# Antibody substitutions against an Entomoplasmatales sulfurtransferase

An asparagine at the start of a helix was the most distinctive residue of this site on an Entomoplasmatales sulfurtransferase, drawing hydrogen bonds from both chains of the starting antibody Fv. All structures and outcomes described here were computed, and no affinity was measured.

Target sequence: MKDFVSNKDFKKMIKNGWIAVDVRTVYELSFLTKIQEAINCPYPDIIKNMDKLFPDKDSKLIFFCNAGNRSGLVARTYRHQGYKNAYFLQNGIEGLENNF

Starting design: VH: DVQLQESGPSLVKPSQTLSLTCSVTGDSESVALGSWIRKFPGNRLEYMGYVSNRGRTLYNPSLKSRISITRDTSKNQYYLDLNSVTTEDTATYYCANKSGDYWGQGTLVTVSA VL: DIVLTQSPATLSVTPGNSVSLSCRASQSILLALHWYQQKSHESPRLLIKYATELESGIPSRFSGSGSGTDFTLSINSVETEDFGMYFCQQDLDELYTFGGGTKLEIK

Co-folded model of the target and the binder:
Amino acid sequence: MKDFVSNKDFKKMIKNGWIAVDVRTVYELSFLTKIQEAINCPYPDIIKNMDKLFPDKDSKLIFFCNAGNRSGLVARTYRHQGYKNAYFLQNGIEGLENNF
Amino acid sequence: DVQLQESGPSLVKPSQTLSLTCSVTGDSESVALGSWIRKFPGNRLEYMGYVSNRGRTLYNPSLKSRISITRDTSKNQYYLDLNSVTTEDTATYYCANKSGDYWGQGTLVTVSA
Amino acid sequence: DIVLTQSPATLSVTPGNSVSLSCRASQSILLALHWYQQKSHESPRLLIKYATELESGIPSRFSGSGSGTDFTLSINSVETEDFGMYFCQQDLDELYTFGGGTKLEIK
Repeated sequence: MKDFVSNKDFKKMIKNGWIAVDVRTVYELSFLTKIQEAINCPYPDIIKNMDKLFPDKDSKLIFFCNAGNRSGLVARTYRHQGYKNAYFLQNGIEGLENNF
Repeated sequence: DVQLQESGPSLVKPSQTLSLTCSVTGDSESVALGSWIRKFPGNRLEYMGYVSNRGRTLYNPSLKSRISITRDTSKNQYYLDLNSVTTEDTATYYCANKSGDYWGQGTLVTVSA
Repeated sequence: DIVLTQSPATLSVTPGNSVSLSCRASQSILLALHWYQQKSHESPRLLIKYATELESGIPSRFSGSGSGTDFTLSINSVETEDFGMYFCQQDLDELYTFGGGTKLEIK
């Protein structure tokens, strides 16, 4: 089962109401490039607090981090807990073009 | 449908720089994070690092300042430079995307006087 | 560093029998473990992602299990084409590491 989205699909899905979730730490975001439309829910708390953060298991979620490591784990964990619309950005923010 | 292929010398002298090229054909988005991995005699694998589409690099600390991974997106290529090589750098070098779905065929580089 | 320890180093098996290969992590990596196969003169091939997810085109006789620190790759009814090296890889860190490998060889 495919649990990731391409760069092209990521942009399109955000425009269509999917929630982009940056799972990087607050510290990382103090000096790394951010996506303006995204909310920040750091790993590992994003997993520990999933029921509180996203009580609707039909939530349309795309997780991302730098390279897809943490976000891939998050998306898989959410799916195991019944979040059928949980995806991650395949190559993270570092996979996006410079002029994103 | 992505293909990766390593190219470069098969023999390098000690103290010289080992330089390899990874050429990517097909859908280059799948190799947005381009990695280098090497396999030593004895079948040990070592992840060397990656370069991103944005130019960010992350290197294995064991290689410190000896390693440089660069990218030319207009040519769909990325490169490995490993400085000051010794015989302990003799290995088969692979390029691969970071997720591990696509690997080149590998190129044996021998470091010998 | 996250260290992965694979055991046994070598596993001899008669085709048709089933085997299990072990990978242990020095700290919890949750589900962030992948398995590769490498046959002689070939590049590594990804078999399983996230401990249990079989990659497209991989035979169903391969399966993975475990989480946290203890992981297992199982091959039900080993075929002659399955002999070679098997590596586990952690993917919790951006700078990933491999286990030392298990050689699967014919008895």

Numbering is sequential along each chain. Antibody residues carry VH or VL, and residues without a prefix belong to the target.

The asparagine, Asn69, sat between CDR-H3 and CDR-L3. On one side, CDR-H1 and CDR-H2 covered Asn7, Asn91 and the stretch around Glu94. On the other, CDR-L1 and CDR-L2 lay against the helix bearing Leu73 and Arg76. Each mutant was built on the current lead and compared with it, beginning with the starting design.

## VH Arg54Ala + VL Tyr50Glu

VH Arg54, in CDR-H2, hydrogen-bonded to the backbone of Ile93, Leu96 and Glu97 and rested against Glu94 and Asn98. VL Tyr50, in CDR-L2, covered Gly72 and Arg76. The mutant ranked far worse, and no reliable binding mode emerged. Losing either the arginine's hydrogen-bond donors or the tyrosine's flat ring could have been responsible.

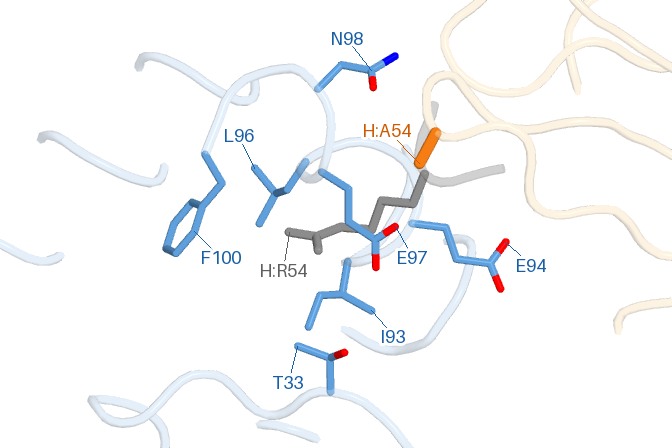
VH Arg54Ala is shown near Ile93, Glu94, Leu96, Glu97 and Asn98, with the old side chain gray, the new one orange and target residues blue. In every panel, a dashed line is a polar contact in that particular model; the text goes by what most predictions agree on, which may be fewer bonds.

## VH Arg56Leu + VL Leu30Lys

VH Arg56 lay against Glu94, and VL Leu30, in CDR-L1, against Leu73. Replacing both was predicted to be highly damaging, and the antibody could not be placed with confidence. Each substitution plausibly mismatched its partner, offering a hydrocarbon to an acid and a charge to a leucine.

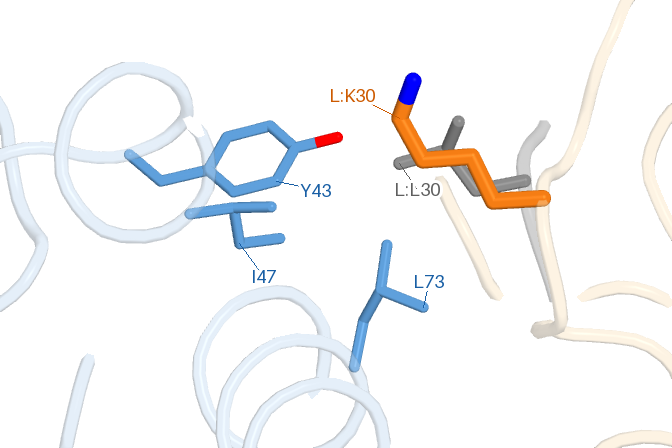
VL Leu30Lys is shown with Tyr43, Ile47 and Leu73.

## VL Ile29Leu + VL Leu31Ile

In CDR-L1, VL Ile29 had no lasting target contact, while VL Leu31 only grazed Leu73, Arg76 and His80. This mutant ranked better and became the current lead. VL Ile31 settled against Leu73 and Arg76, and VL Leu29 brushed Leu73. Moving the side-chain branches probably improved the fit to the helix, though neither substitution was tested alone.

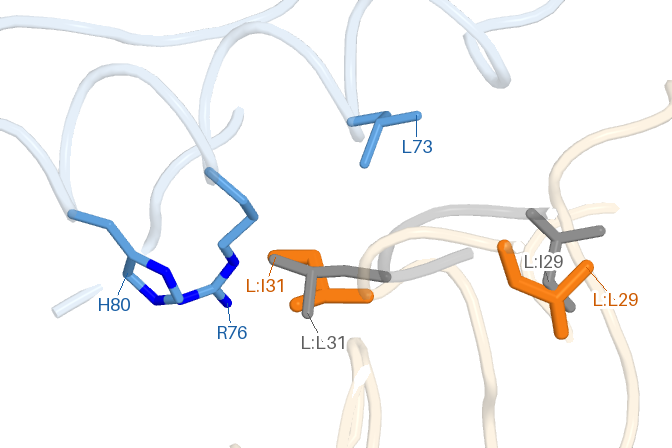
VL Ile29Leu and VL Leu31Ile are shown with Leu73, Arg76 and His80.

## VH Ala32Gln + VH Arg56Leu

VH Ala32, in CDR-H1, nestled against Asn91 and Gly95, and VH Arg56 leaned on Glu94. The pair was expected to hurt badly. VH Gln32 hydrogen-bonded to Asn91 but left Gly95, while VH Leu56 stayed on Glu94. VH Glu29 lost its packing on Asn7 and its backbone bond to Asn91, and VH Tyr50 replaced VH Ser52 in bonding to Glu94. The larger glutamine may have displaced its loop, although the leucine had now appeared in two poorly ranked mutants.

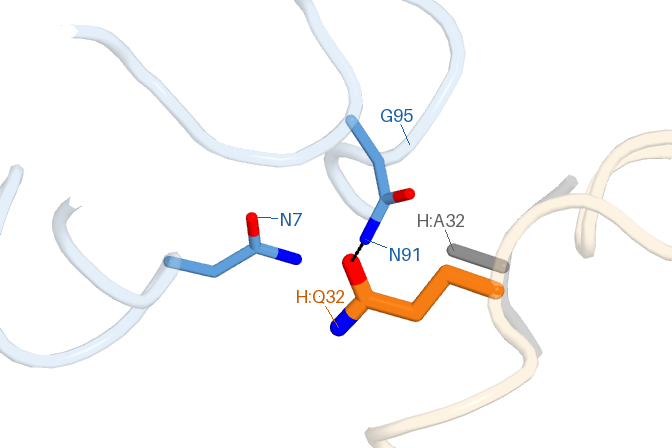
VH Ala32Gln is shown with Asn7, Asn91 and Gly95.

## VH Lys98His + VL Asp91Asn

VH Lys98, in CDR-H3, and VL Asp91, in CDR-L3, both hydrogen-bonded to Asn69, and the lysine also touched Ala67. The substitutions were predicted to be advantageous and were carried forward. Both new residues kept the bonds to Asn69, VL Tyr96 added another, and VL Leu92 reached Tyr43. Largely neutral partners may suit this uncharged amide because they supply hydrogen bonds without the cost of stripping water from a charge.

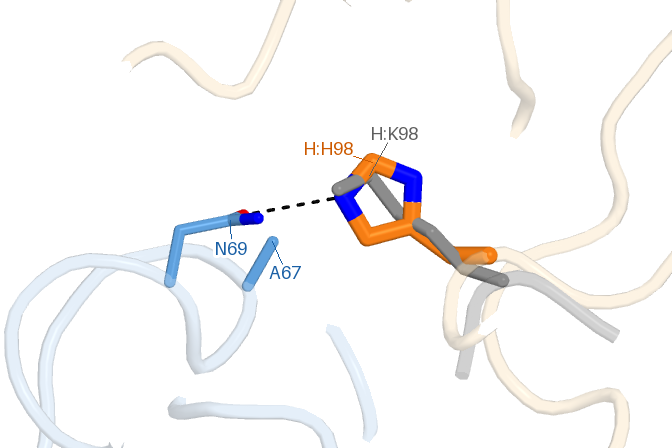
VH Lys98His is shown with Ala67 and Asn69.

## VH Tyr50Gly + VH Arg54Met

VH Tyr50, in CDR-H2, skimmed Ala67, while VH Arg54 contacted Glu94 and bonded to the Glu97 backbone. The resulting design ranked far below the current lead. VH Gly50 made no stable contact, and VH Met54 lay along Ile93, Glu94 and Leu96 without hydrogen bonding. Despite some gains elsewhere, the side-chain bonds from VL Asn91 and VL Tyr96 to Asn69 disappeared. Nonpolar packing may be a poor replacement for the arginine's backbone bond, and removing the tyrosine ring could also have loosened the antibody's own structure.

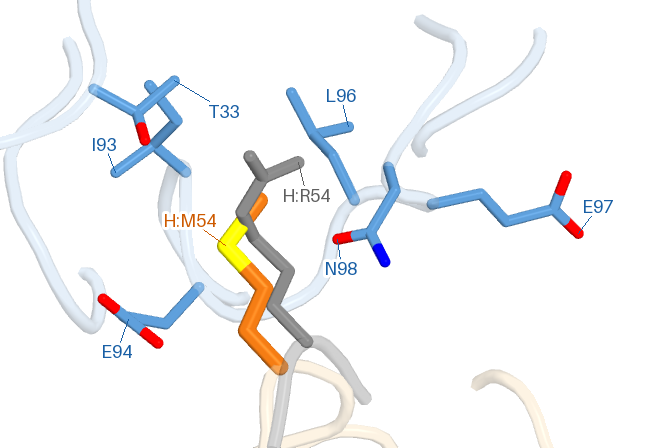
VH Arg54Met is shown with Ile93, Glu94, Leu96, Glu97 and Asn98.

## VH Arg56Lys + VL Glu53Trp

VH Arg56 rested on Glu94. VL Glu53, in CDR-L2, formed a salt bridge with Arg76 but also sat near the similarly charged Asp3. The mutant ranked worse. VH Lys56 made a salt bridge with Glu94, and VL Trp53 spread over Arg76 and His80, while the VL Leu92 contact with Tyr43 vanished and the contacts around Glu94 were reshuffled. Giving up the charge pairing with Arg76 may have cost more than these gains returned.

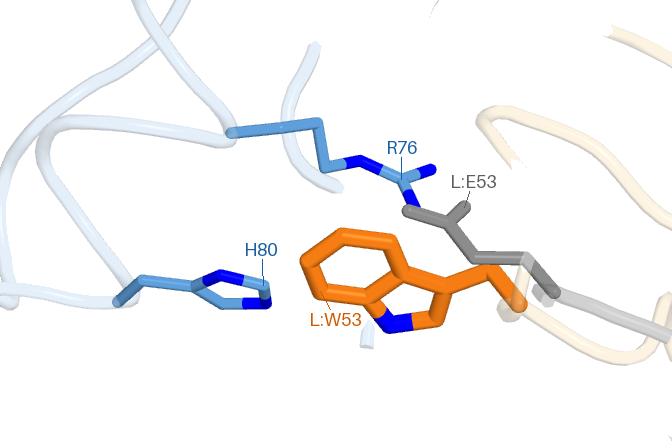
VL Glu53Trp is shown with Arg76 and His80.

## VH Leu33Arg + VL Tyr96Thr

VH Leu33, in CDR-H1, fitted among Ala67, Asn91 and Glu94, and VL Tyr96, in CDR-L3, hydrogen-bonded to Asn69. Changing them together was expected to hurt severely, and no dependable complex was obtained. Although Glu94 offered an opposite charge, arginine may have been too long and polar for the leucine's niche. This mutant could not separate that effect from the loss of the tyrosine.

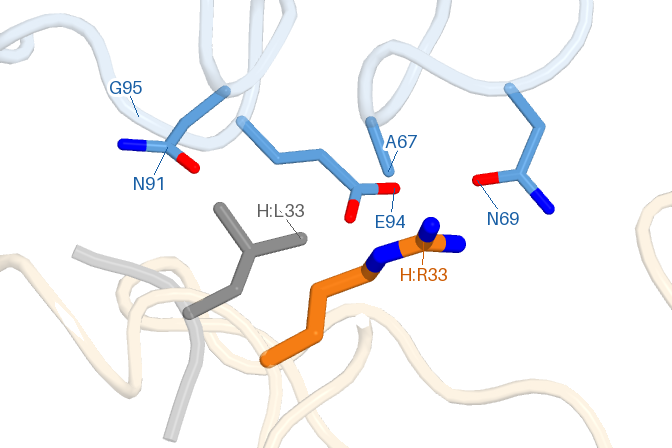
VH Leu33Arg is shown with Ala67, Asn69, Asn91, Glu94 and Gly95.

## VH Ser30Thr + VH Arg56Asn

VH Ser30, in CDR-H1, had no regular partner on the target, whereas VH Arg56 touched Glu94. The substitutions were predicted to be tolerated, with no real change in rank, and were not retained. VH Thr30 stayed clear of the target, and VH Asn56 both contacted and hydrogen-bonded to Glu94. A positive charge therefore seemed unnecessary here when a polar group could engage the acid.

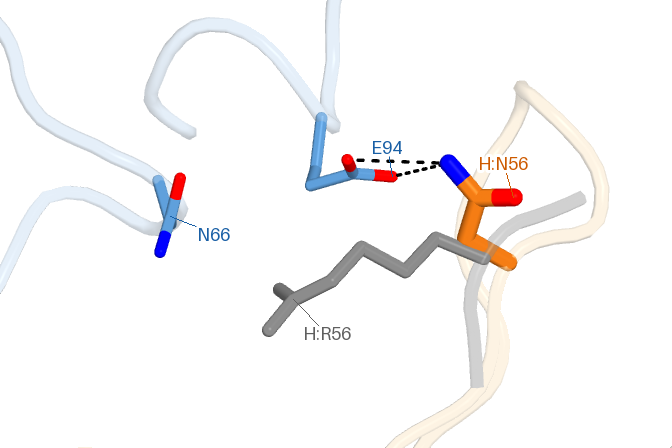
VH Arg56Asn is shown with Asn66 and Glu94.

## VL Glu94Asp + VL Tyr96Thr

VL Glu94, in CDR-L3, by now only brushed Asn66, Ala67 and Asn69, while VL Tyr96 bonded to Asn69. The combination was expected to help and became the current lead. VL Asp94 hydrogen-bonded to Asn66 and formed a salt bridge with Arg70, despite lying near Glu28. VL Thr96 scarcely reached Asn69, but VL Asn91 packed against it and VH His98 against Ala67.

The shorter acid was probably better placed, perhaps helped by the room the tyrosine vacated. The acceptance of threonine here also made VH Leu33Arg the likelier cause of the earlier collapse.

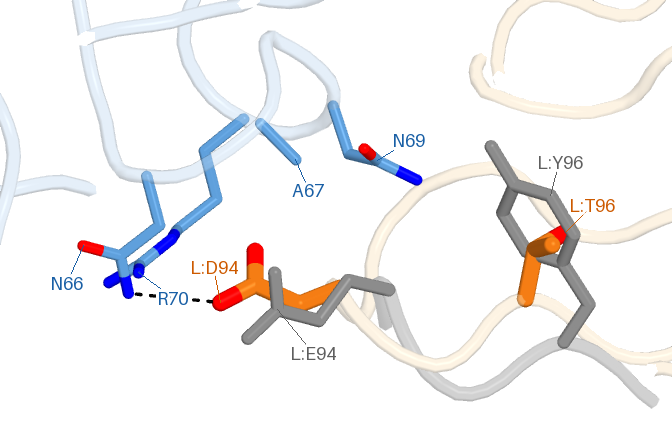
VL Glu94Asp and VL Tyr96Thr are shown with Asn66, Ala67, Asn69 and Arg70.

## VH Glu29Ser + VL Asn91Asp

VH Glu29, in CDR-H1, lay against Asn7, bonded to its backbone, and reached Asn91 through its own backbone. VL Asn91 touched and hydrogen-bonded to Asn69. A steep drop in rank followed. VH Ser29 lost hold of the target, whereas VL Asp91 preserved the asparagine's contacts. Serine was probably too short to reach Asn7, though restoring a charge beside Asn69 may have added to the penalty.

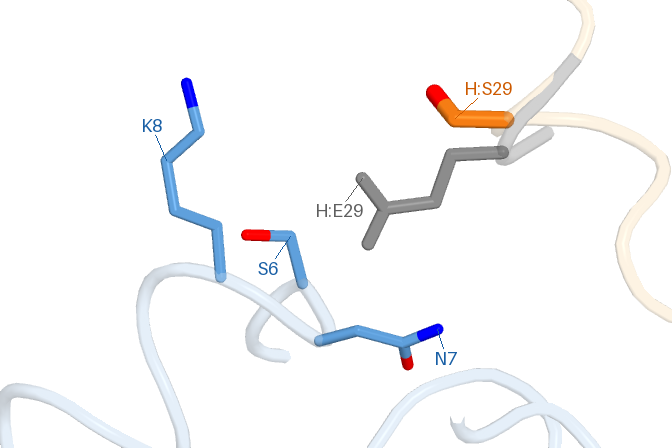
VH Glu29Ser is shown with Ser6, Asn7 and Lys8.

## VH Asn53Ile + VL Leu29Ile

VH Asn53, in CDR-H2, hydrogen-bonded to the Gly95 backbone, and VL Leu29 lightly touched Leu73. This pair was predicted to be very damaging. VH Ile53 met Gly95 without bonding, VL Ile29 withdrew from the target, and VL Asn91 lost its bond to Asn69. Covering a polar backbone group with hydrocarbon was a likely cost, although reversing part of the earlier CDR-L1 change may also have mattered.

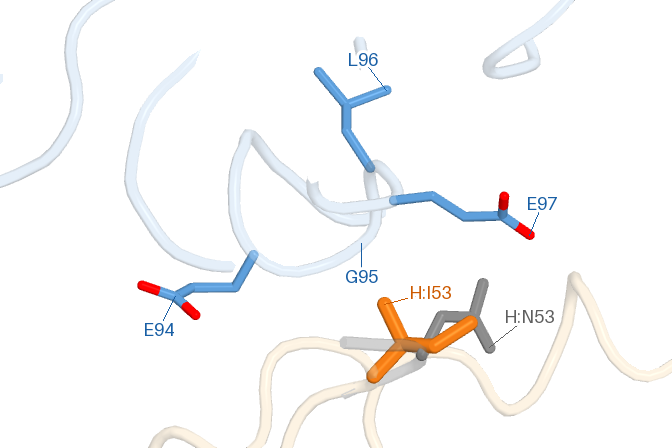
VH Asn53Ile is shown with Glu94, Gly95, Leu96 and Glu97.

## VH Leu33Tyr + VH Asp101Asn

VH Leu33 occupied the space between Ala67, Asn91 and Glu94, while VH Asp101, in CDR-H3, made no persistent target contact. The mutant ranked far worse and had no credible docked arrangement. Like arginine, tyrosine may have overfilled the leucine's site, though an indirect effect of VH Asn101 on its loop could not be excluded.

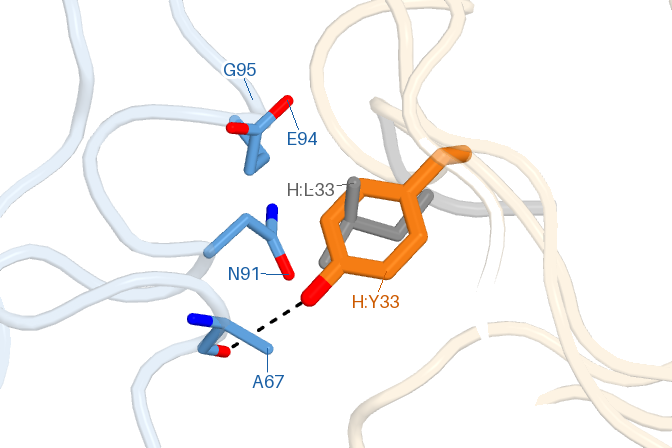
VH Leu33Tyr is shown with Ala67, Asn91, Glu94 and Gly95.

## VL Glu53Asp + VL Leu95Ile

VL Glu53 lay against Arg76 in a salt bridge, and VL Leu95, in CDR-L3, had no steady partner. The mutant ranked about level with the current lead, which was kept. VL Asp53 retained the salt bridge and added a hydrogen bond to His80, while VL Ile95 remained uninvolved. Together with the tryptophan mutant, this suggested that negative charge at VL position 53 mattered more than side-chain length.

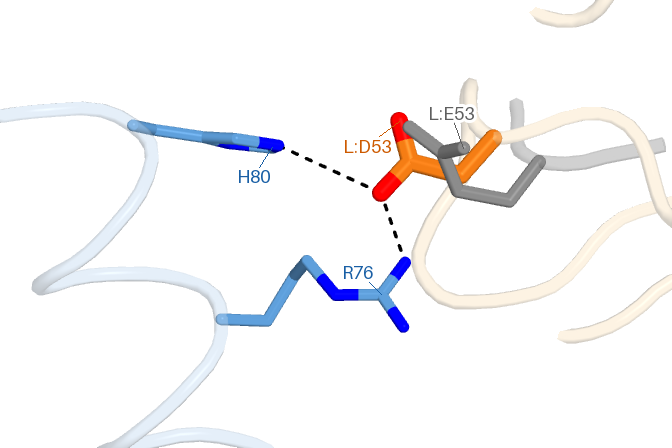
VL Glu53Asp is shown with Arg76 and His80.

## VH Ala32Gly + VL Leu30Ile

VH Ala32 sat against Asn91 and Gly95, and VL Leu30 against Leu73. These small changes were expected to hurt greatly. VH Gly32 barely reached Asn91, while VL Ile30 still touched Leu73. CDR-H2 gained bonds to Glu94, but the bonds from VH Glu29 to Asn91 and from VL Asn91 to Asn69 were lost. With glutamine also faring poorly, alanine may have been the best-fitting size, although neither replacement was tested alone.

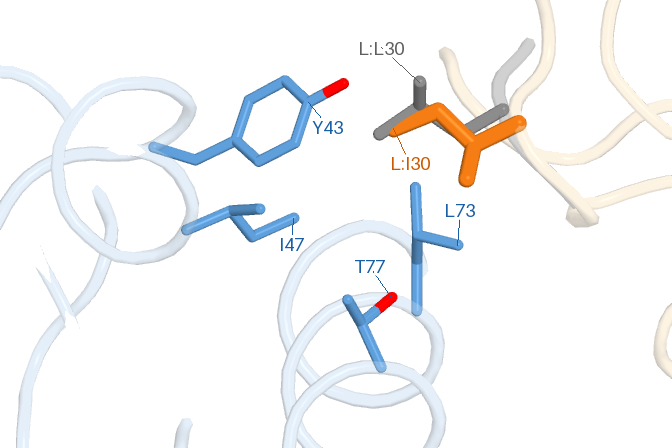
VL Leu30Ile is shown with Tyr43, Ile47, Leu73 and Thr77.

## VH Leu33Tyr + VH Ser52Glu

VH Leu33 contacted Ala67, Asn91 and Glu94, and VH Ser52, in CDR-H2, touched Glu94 and bonded to its backbone. The prediction was strongly unfavorable, with no trustworthy placement of the antibody. Every enlargement of VH Leu33 had ended this way, which pointed to crowding. VH Glu52 might additionally have repelled Glu94.

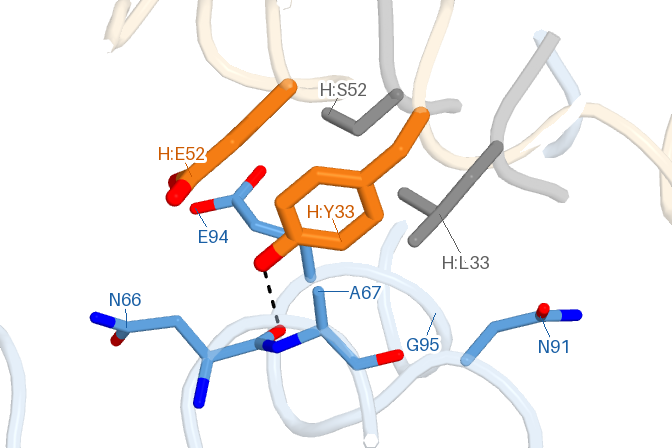
VH Leu33Tyr and VH Ser52Glu are shown with Asn66, Ala67, Asn91, Glu94 and Gly95.

## VH Arg54Ser + VL Asp94Ala

VH Arg54 now lay along Glu97 and Asn98, bonding to the latter's backbone, while VL Asp94 engaged Asn66 and Arg70. The mutant ranked worse and was set aside. VH Ser54 only grazed Glu94 and Glu97, and VL Ala94 only grazed Ala67 and Asn69. Both side chains had given up their polar interactions, so either could explain the decline.

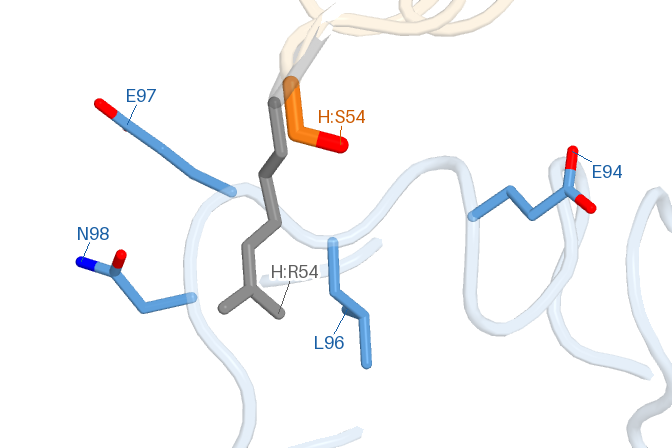
VH Arg54Ser is shown with Glu94, Leu96, Glu97 and Asn98.

## The final design and what the target favors

The best design combined VH Lys98His with VL Ile29Leu + Leu31Ile + Asp91Asn + Glu94Asp + Tyr96Thr. It ranked far better than the start, with a confidently predicted interface.

Final design: VH: DVQLQESGPSLVKPSQTLSLTCSVTGDSESVALGSWIRKFPGNRLEYMGYVSNRGRTLYNPSLKSRISITRDTSKNQYYLDLNSVTTEDTATYYCANHSGDYWGQGTLVTVSA VL: DIVLTQSPATLSVTPGNSVSLSCRASQSLLIALHWYQQKSHESPRLLIKYATELESGIPSRFSGSGSGTDFTLSINSVETEDFGMYFCQQNLDDLTTFGGGTKLEIK

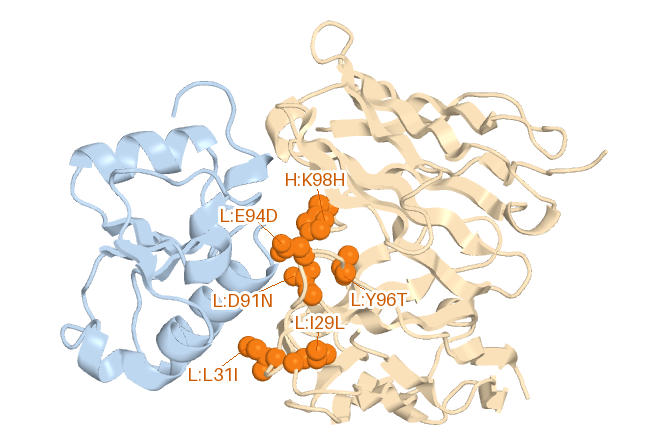
The final complex is shown with the target pale blue, the antibody pale orange and the side chains that differ from the start as orange spheres.

Because substitutions came in pairs, the preferences at individual positions remain inferences. At the center, the predictions favored largely neutral hydrogen-bonding partners for Asn69, supplied by VH His98 and VL Asn91, and a short acid at VL position 94 for Asn66 and Arg70. Along the helix, they favored branched hydrophobic residues against Leu73, notably VL Leu30 and VL Ile31, the ring of VL Tyr50 over Gly72, and either acid at VL position 53 opposite Arg76.

On the VH side, they favored keeping VH Ala32 and VH Leu33 for a close fit around Asn91, and the reach of VH Glu29 to Asn7. The backbone from Glu94 to Asn98 was best served by the hydrogen-bond donors VH Ser52, VH Asn53 and VH Arg54, while VH position 56 accepted arginine or asparagine.

The predictions argued against enlarging VH Leu33, resizing VH Ala32, shortening VH Arg54, putting nonpolar side chains at VH positions 53, 54 or 56, and giving up the acid facing Arg76.